The target is a DUF424 domain-containing protein from Methanomicrobiales.

Target sequence: MLLRIHRSAENREVVGICDRELVGKTLNEGPVSISITSAFFGDTPASEEEIRRALDTSDNITMFGERCITLAIEHGAIDRESCKFVEGIPYATIIRL

Starting minibinder sequence: SNYNTYMLLLEVRSKDGRIIFLLVNIKPLEEDVDEEEFAKIVEEFKKRAEEIAEEYGAEEAAEKLREAAQELQRELPGYRVRFFVLVD

Predicted starting complex, target first:
């Protein structure tokens, strides 16, 4: 799984998390328009512990893939019912105030 | 009620060659939305964002993209718009 933490001008953390095998896909179906790139999602493997910490602390999280979505559900960050699909790939967003 | 949140992630390159990410999340506040008008507004926004990125260096482009995203929020009163502009 890949993780990259960005910092906005408002000093908020914006995070991309995805399953590594999804890098290089372009997804353009329904409410989703995204290219999954290492620039946004990262290029080095992240530990499950690092991902759990980001799930607890970050203001905006964008996630793609069965593995990262399963981890987020197990952690209690999202529920299965809030998960969406694009081209058969599960995804979710977390937005905190 | 939990309505579908629309997600747009644009990765654009400014005139000075830096990457800018524009992440927009748009949540309908009601079930009764005009999807055709919404799609038109979003497509016009995407085109404007790409034009801004090509015309300016990264810092000025980022500022103008924030202004464009704020305008998008005003064009979509039945929606909640959240956005982030990130310069890599």
């Amino acid at each position: 799984m890949l993780l990259r933490i960005h910092r906005s001008a408002e000093n908020r953390e914006v995070v991309g998390i995805c399953d590594r095998e999804l890098v290089g896909k372009t997804l353009n179906e329904g409410p989703v328009s995204i290219s999954i790139t290492s620039a946004f999602f990262g290029d080095t493997p992240a530990s499950e512990e690092e991902i759990r910490r980001a799930l607890d602390t970050s203001d905006n999280i964008t996630m793609f893939g069965e593995r990262c979505i399963t981890l987020a559900i197990e952690h209690g960050a999202i529920d299965r019912e809030s998960c969406k699909f694009v081209e058969g790939i599960p995804y979710a967003t977390i937005i905190r105030l | 009620s939990n309505y579908n949140t629309y997600m747009l992630l644009l990765e654009v390159r400014s005139k000075d060659g830096r990457i800018i990410f524009l992440l927009v999340n748009i949540k309908p506040l009601e079930e009764d939305v005009d999807e055709e008008e919404f799609a038109k507004i979003v497509e016009e926004f995407k085109k404007r964002a790409e034009e801004i990125a090509e015309e300016y260096g990264a810092e000025e482009a980022a500022e103008k993209l924030r202004e464009a995203a704020q305008e998008l929020q005003r064009e979509l009163p039945g929606y909640r718009v959240r956005f982030f502009v990130l310069v890599d």

All structures and binding effects here are computed, not measured, and may be mistaken.

## Candidate 1: F21L

F21, on the binder's second strand, rests against target H6, A39 and F40. With leucine in its place, predicted affinity is lower, so F21 stays. Leucine still meets A39 and F40 but misses H6, which suggests that spanning this patch takes the larger aromatic ring.

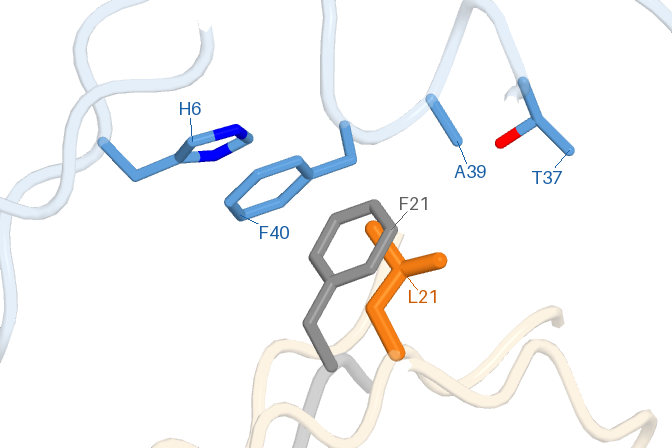
F21L beside target H6, T37, A39 and F40, with the old side chain gray, the new one orange and target residues blue. The close-ups each come from a single predicted structure, whose polar contacts are dashed; the discussion ignores those that don't recur across predictions.

## Candidate 2: R82K

R82, on the binder's third strand, only grazes target I95 and L97. Lysine leaves predicted affinity about the same and is not adopted. It makes the same faint contacts, as might be expected of another long, positively charged side chain.

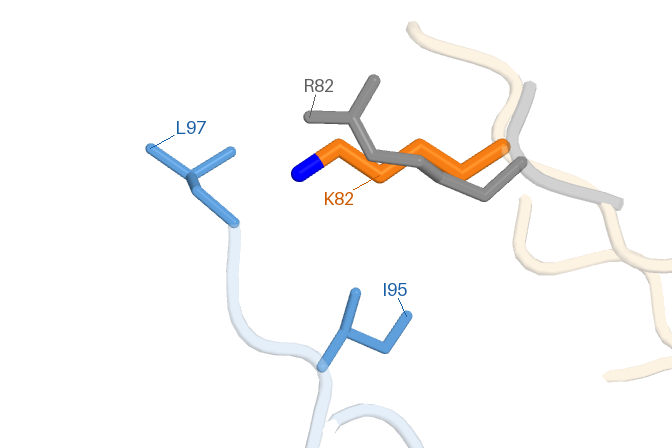
R82K near target I95 and L97.

## Candidate 3: R66Y

In the binder's second helix, R66 brushes target A9 and E10. Predicted affinity is essentially unchanged by tyrosine, and R66 remains. The new side chain hydrogen-bonds to E10, but a peripheral bond probably gains little over bonding to water.

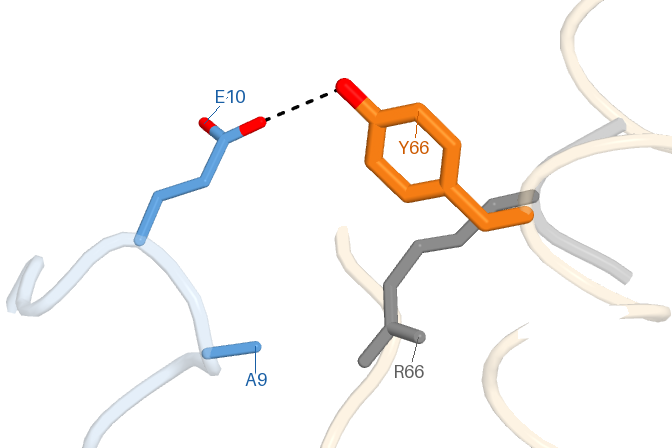
R66Y near target A9 and E10.

## Candidate 4: K46S

K46, in the binder's first helix, donates a hydrogen bond to target S33. The serine variant is a comparable predicted binder and is set aside. Serine has no consistent contact with the target, so the bond appears dispensable in this design.

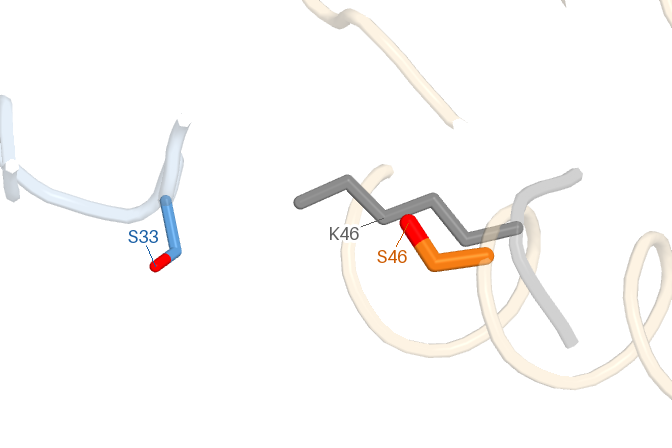
K46S with target S33.

## Candidate 5: M7L

M7, on the binder's first strand, pairs its backbone with target P31 and S33 and lays its side chain against T62, F64, Y91 and T93. Predicted affinity increases with leucine, making this the best design so far.

L7 keeps the S33 pairing and the contacts with F64, Y91 and T93, gives up P31 and T62, and gains target I34. Being branched and less flexible than methionine, it may settle more readily into this largely hydrophobic pocket.

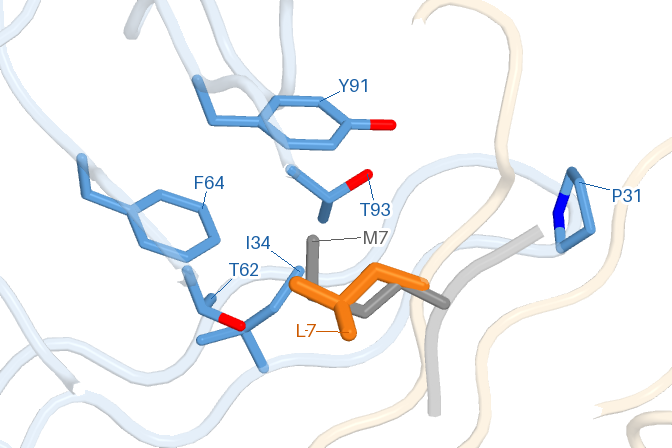
M7L among target P31, I34, T62, F64, Y91 and T93.

## Candidate 6: L9K

In the design carrying L7, binder L9 forms backbone hydrogen bonds with target S33 and S35 and nestles against I34, F40 and F41. Lysine makes a much poorer predicted binder, so L9 is retained.

K9 still touches F40 and bonds to the S35 backbone, but loses S33, I34 and F41. Binder L7 also loses its pairing with S33. A charge in this nonpolar site probably unsettles the whole strand.

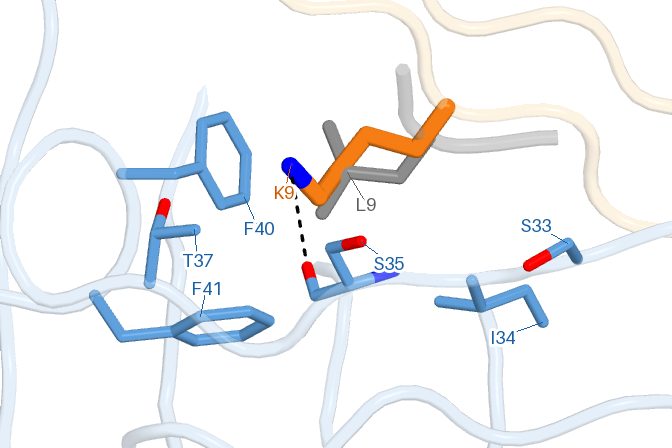
L9K with target S33, I34, S35, T37, F40 and F41.

## Candidate 7: L9Y

Tyrosine now replaces the same leucine beside target I34, F40 and F41. Predicted affinity decreases sharply, and the mutation is discarded. No reliable bound structure emerges, so its contacts are unknown. The site may be too tight for a bulky ring with a polar tip.

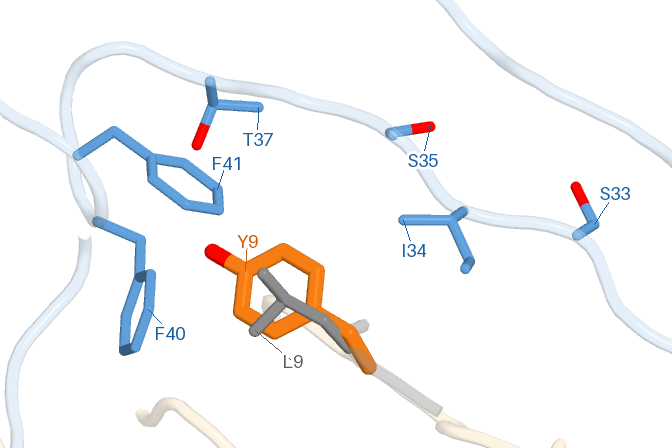
L9Y at the site of target S33, I34, S35, T37, F40 and F41.

## Candidate 8: F38L

F38, in the binder's first helix, leans on target P31. Leucine gives higher predicted affinity and joins L7 in the best design so far. It keeps the proline contact, while binder A39 now also reaches P31 and binder Y6 meets target V32. The smaller side chain may let the binder close more snugly around this target loop.

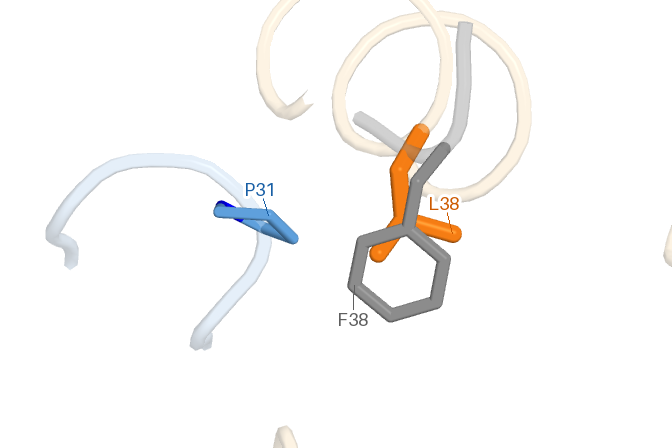
F38L beside target P31.

## Candidate 9: N25I

N25, on the binder's second strand, lies against target I95. Isoleucine makes little difference to predicted affinity and is not kept. It too touches I95, as binder R82 now does, so extra hydrophobicity seems to offer no net benefit here.

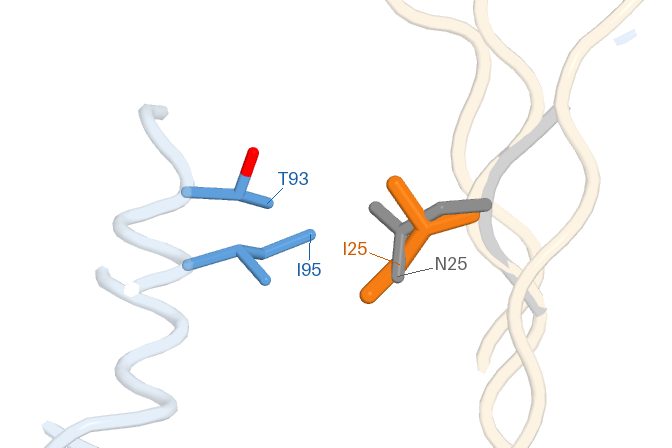
N25I near target T93 and I95.

## Candidate 10: K46Q

Binder K46 now both hydrogen-bonds to target S33 and rests against it. The glutamine variant is a poorer predicted binder, and lysine stays. Glutamine preserves the bond but not the packing. Since serine earlier gave up steady contact without penalty, the contacts do not fully explain this result.

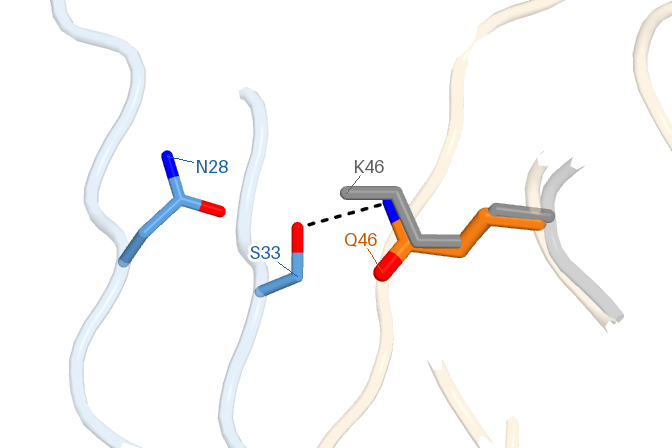
K46Q with target N28 and S33.

## Candidate 11: N2I

N2, in the binder's N-terminal loop, has no lasting contact with the target. Predicted affinity holds steady with isoleucine, which is not carried forward. It skims target T93 and I94. Among other shifts, binder N25 gains a hydrogen bond to T93 while binder L7 loses touch with it, and such changes may cancel.

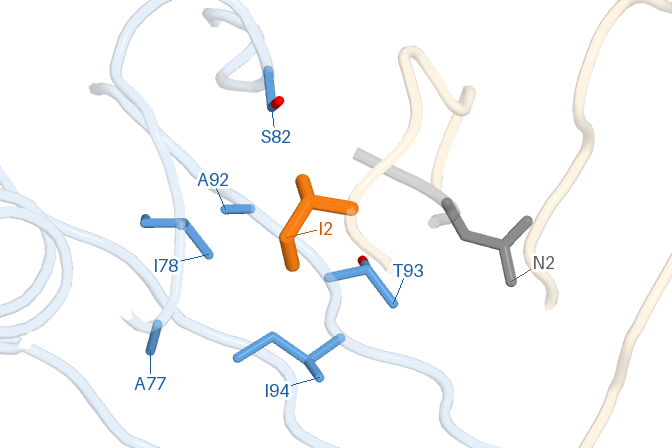
N2I, with the old binder overlaid on the new pose, near target A77, I78, S82, A92, T93 and I94.

## Candidate 12: L23N

L23, on the binder's second strand, makes only light contact with target V14 and T62. Predicted affinity is far lower with asparagine, so leucine remains. N23 does hydrogen-bond to T62, but that probably fails to repay the cost of stripping water from an amide in mostly nonpolar surroundings.

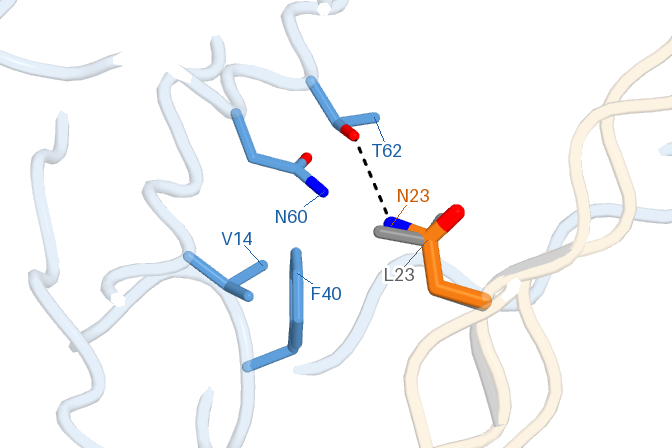
L23N among target V14, F40, N60 and T62.

## Candidate 13: L8I

L8, on the binder's first strand, is just within reach of target P31 and S33. Isoleucine yields a similar predicted binder and is left out. Its contacts are equally slight, and a new backbone hydrogen bond from binder T5 to target K84 brings no evident gain.

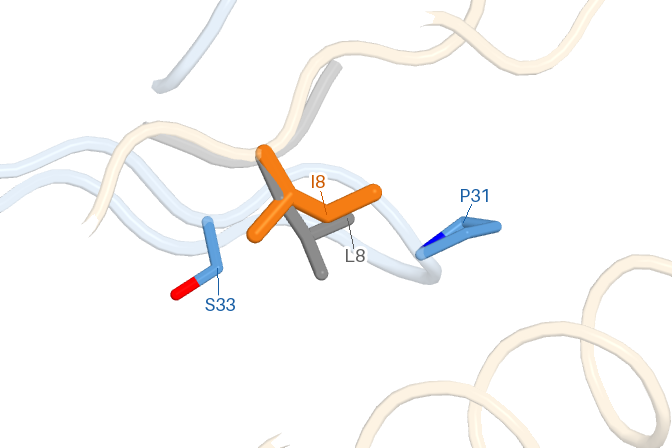
L8I near target P31 and S33.

## Candidate 14: L7Y

Binder L7 pairs with the backbone of target S33 and sits among I34, F64, Y91 and T93. Tyrosine increases predicted affinity, so the best design so far now carries Y7 and L38.

Y7 keeps all these contacts and also reaches target T62, with both packing and a hydrogen bond. Nearby, binder L23 meets target F40, and binder N25 bonds to target T93. The ring likely fills the pocket more completely while offering threonine a polar partner.

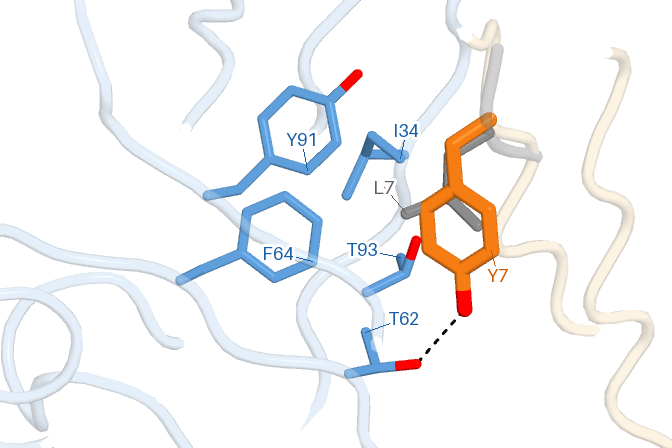
L7Y among target I34, T62, F64, Y91 and T93.

## Candidate 15: N25I

With Y7 in place, binder N25 hydrogen-bonds to target T93 as well as touching I95. Isoleucine now gives much lower predicted affinity and is rejected.

It retains I95 but cannot form the side-chain bond, and binder L8 slips from target S33. The lost bond may be part of why a mutation tolerated in candidate 9 is costly here. A result on one design need not carry over to the next.

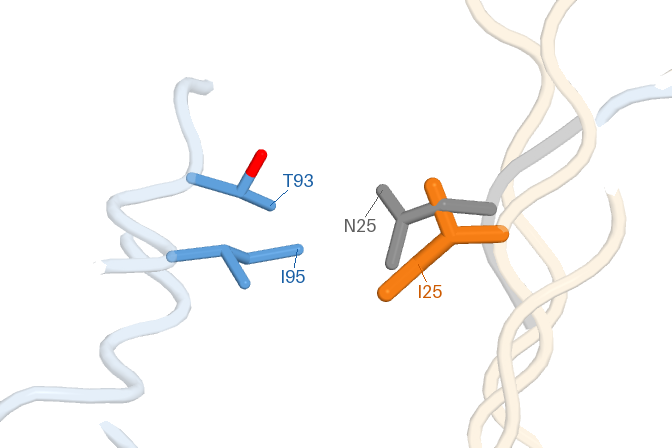
N25I in the Y7 design, beside target T93 and I95.

## Candidate 16: L38R

Binder L38 lies against target P31. Arginine causes a large decrease in predicted affinity, and L38 stays. R38 finds no stable partner on the target. Binder Y7 gains a backbone bond to P31 but loses target I34 and Y91, and binder Y6 loses target V32. Nonpolar contact with the proline seems to help seat the first strand.

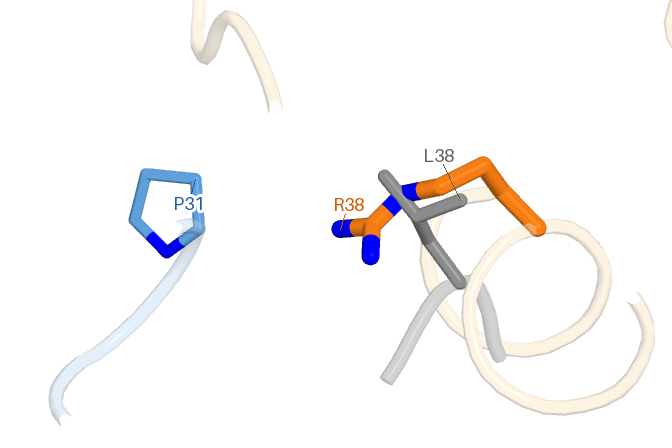
L38R beside target P31.

## Candidate 17: F21L

Binder F21 still spans target H6, A39 and F40 in the best design so far. Leucine here makes a far poorer predicted binder and is again dropped. As before it misses H6, and this time binder N25 also parts from target T93 and I95. That wider disturbance may account for the larger penalty.

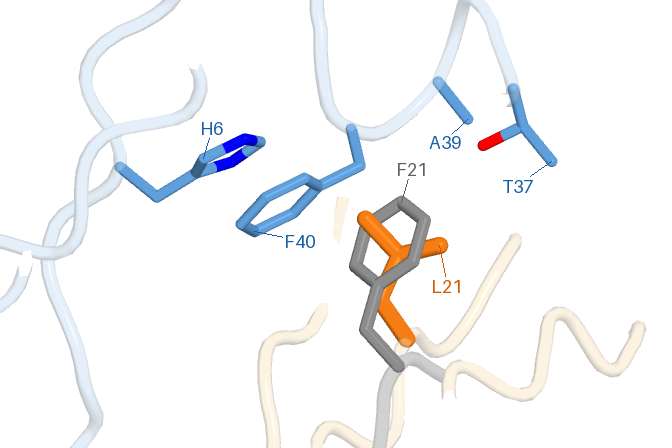
F21L in the Y7 design, with target H6, T37, A39 and F40.

## Candidate 18: F84W

F84, on the binder's third strand, contacts target R12 and V14. Predicted affinity scarcely moves with tryptophan, so F84 is kept. The larger ring meets target N60 and I95 instead, apparently an even trade. Binder N25 loses its bond to target T93, which cautions against blaming that bond alone in candidate 15.

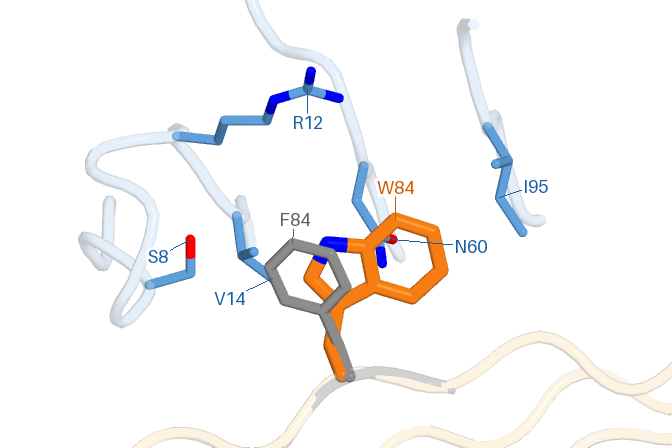
F84W among target S8, R12, V14, N60 and I95.

## The resulting design

The best design overall is candidate 14, which is M7Y+F38L relative to the start. Its predicted affinity is much higher than that of the starting design, and its interface is modelled with confidence.

Final sequence: SNYNTYYLLLEVRSKDGRIIFLLVNIKPLEEDVDEEELAKIVEEFKKRAEEIAEEYGAEEAAEKLREAAQELQRELPGYRVRFFVLVD

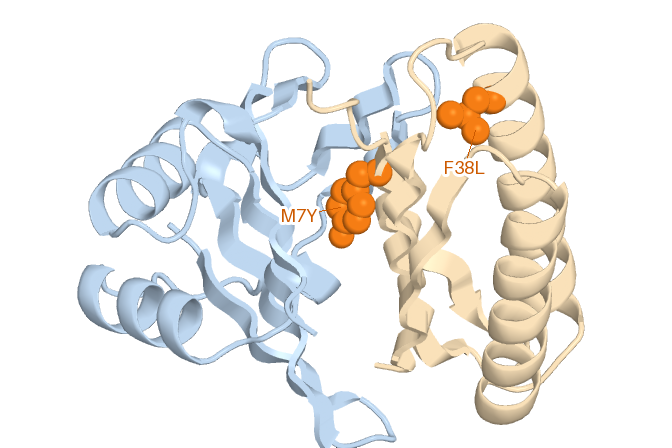
The final complex, with the target pale blue, the binder pale orange and side chains that differ from the start as orange spheres.

The predictions favor a binder whose first strand pairs with the backbone of target S33 and S35 and anchors itself through positions 7 and 9. At 7, tyrosine does best of the residues tried, combining hydrophobic bulk with a bond to target T62. At 9, leucine suits target I34, F40 and F41.

Around these anchors, the binder is predicted to do best with an aromatic F21 reaching target H6, a nonpolar L23, and leucine at 38 against target P31. Once Y7 is present, polar N25 is strongly preferred to isoleucine. Binder E11 bonds to target T37, binder L86 covers target H6, S8 and V14, and binder D88 forms a salt bridge with target R4, but their importance is untested.

The changes tried at binder positions 2, 8, 66, 82 and 84 make little predicted difference, and position 46 tolerates serine in the starting design but disfavors glutamine later. Above all, the predictions argue against positive charge at 9 or 38, a bulky tyrosine at 9, a polar amide at 23, and trimming the ring at 21 to leucine.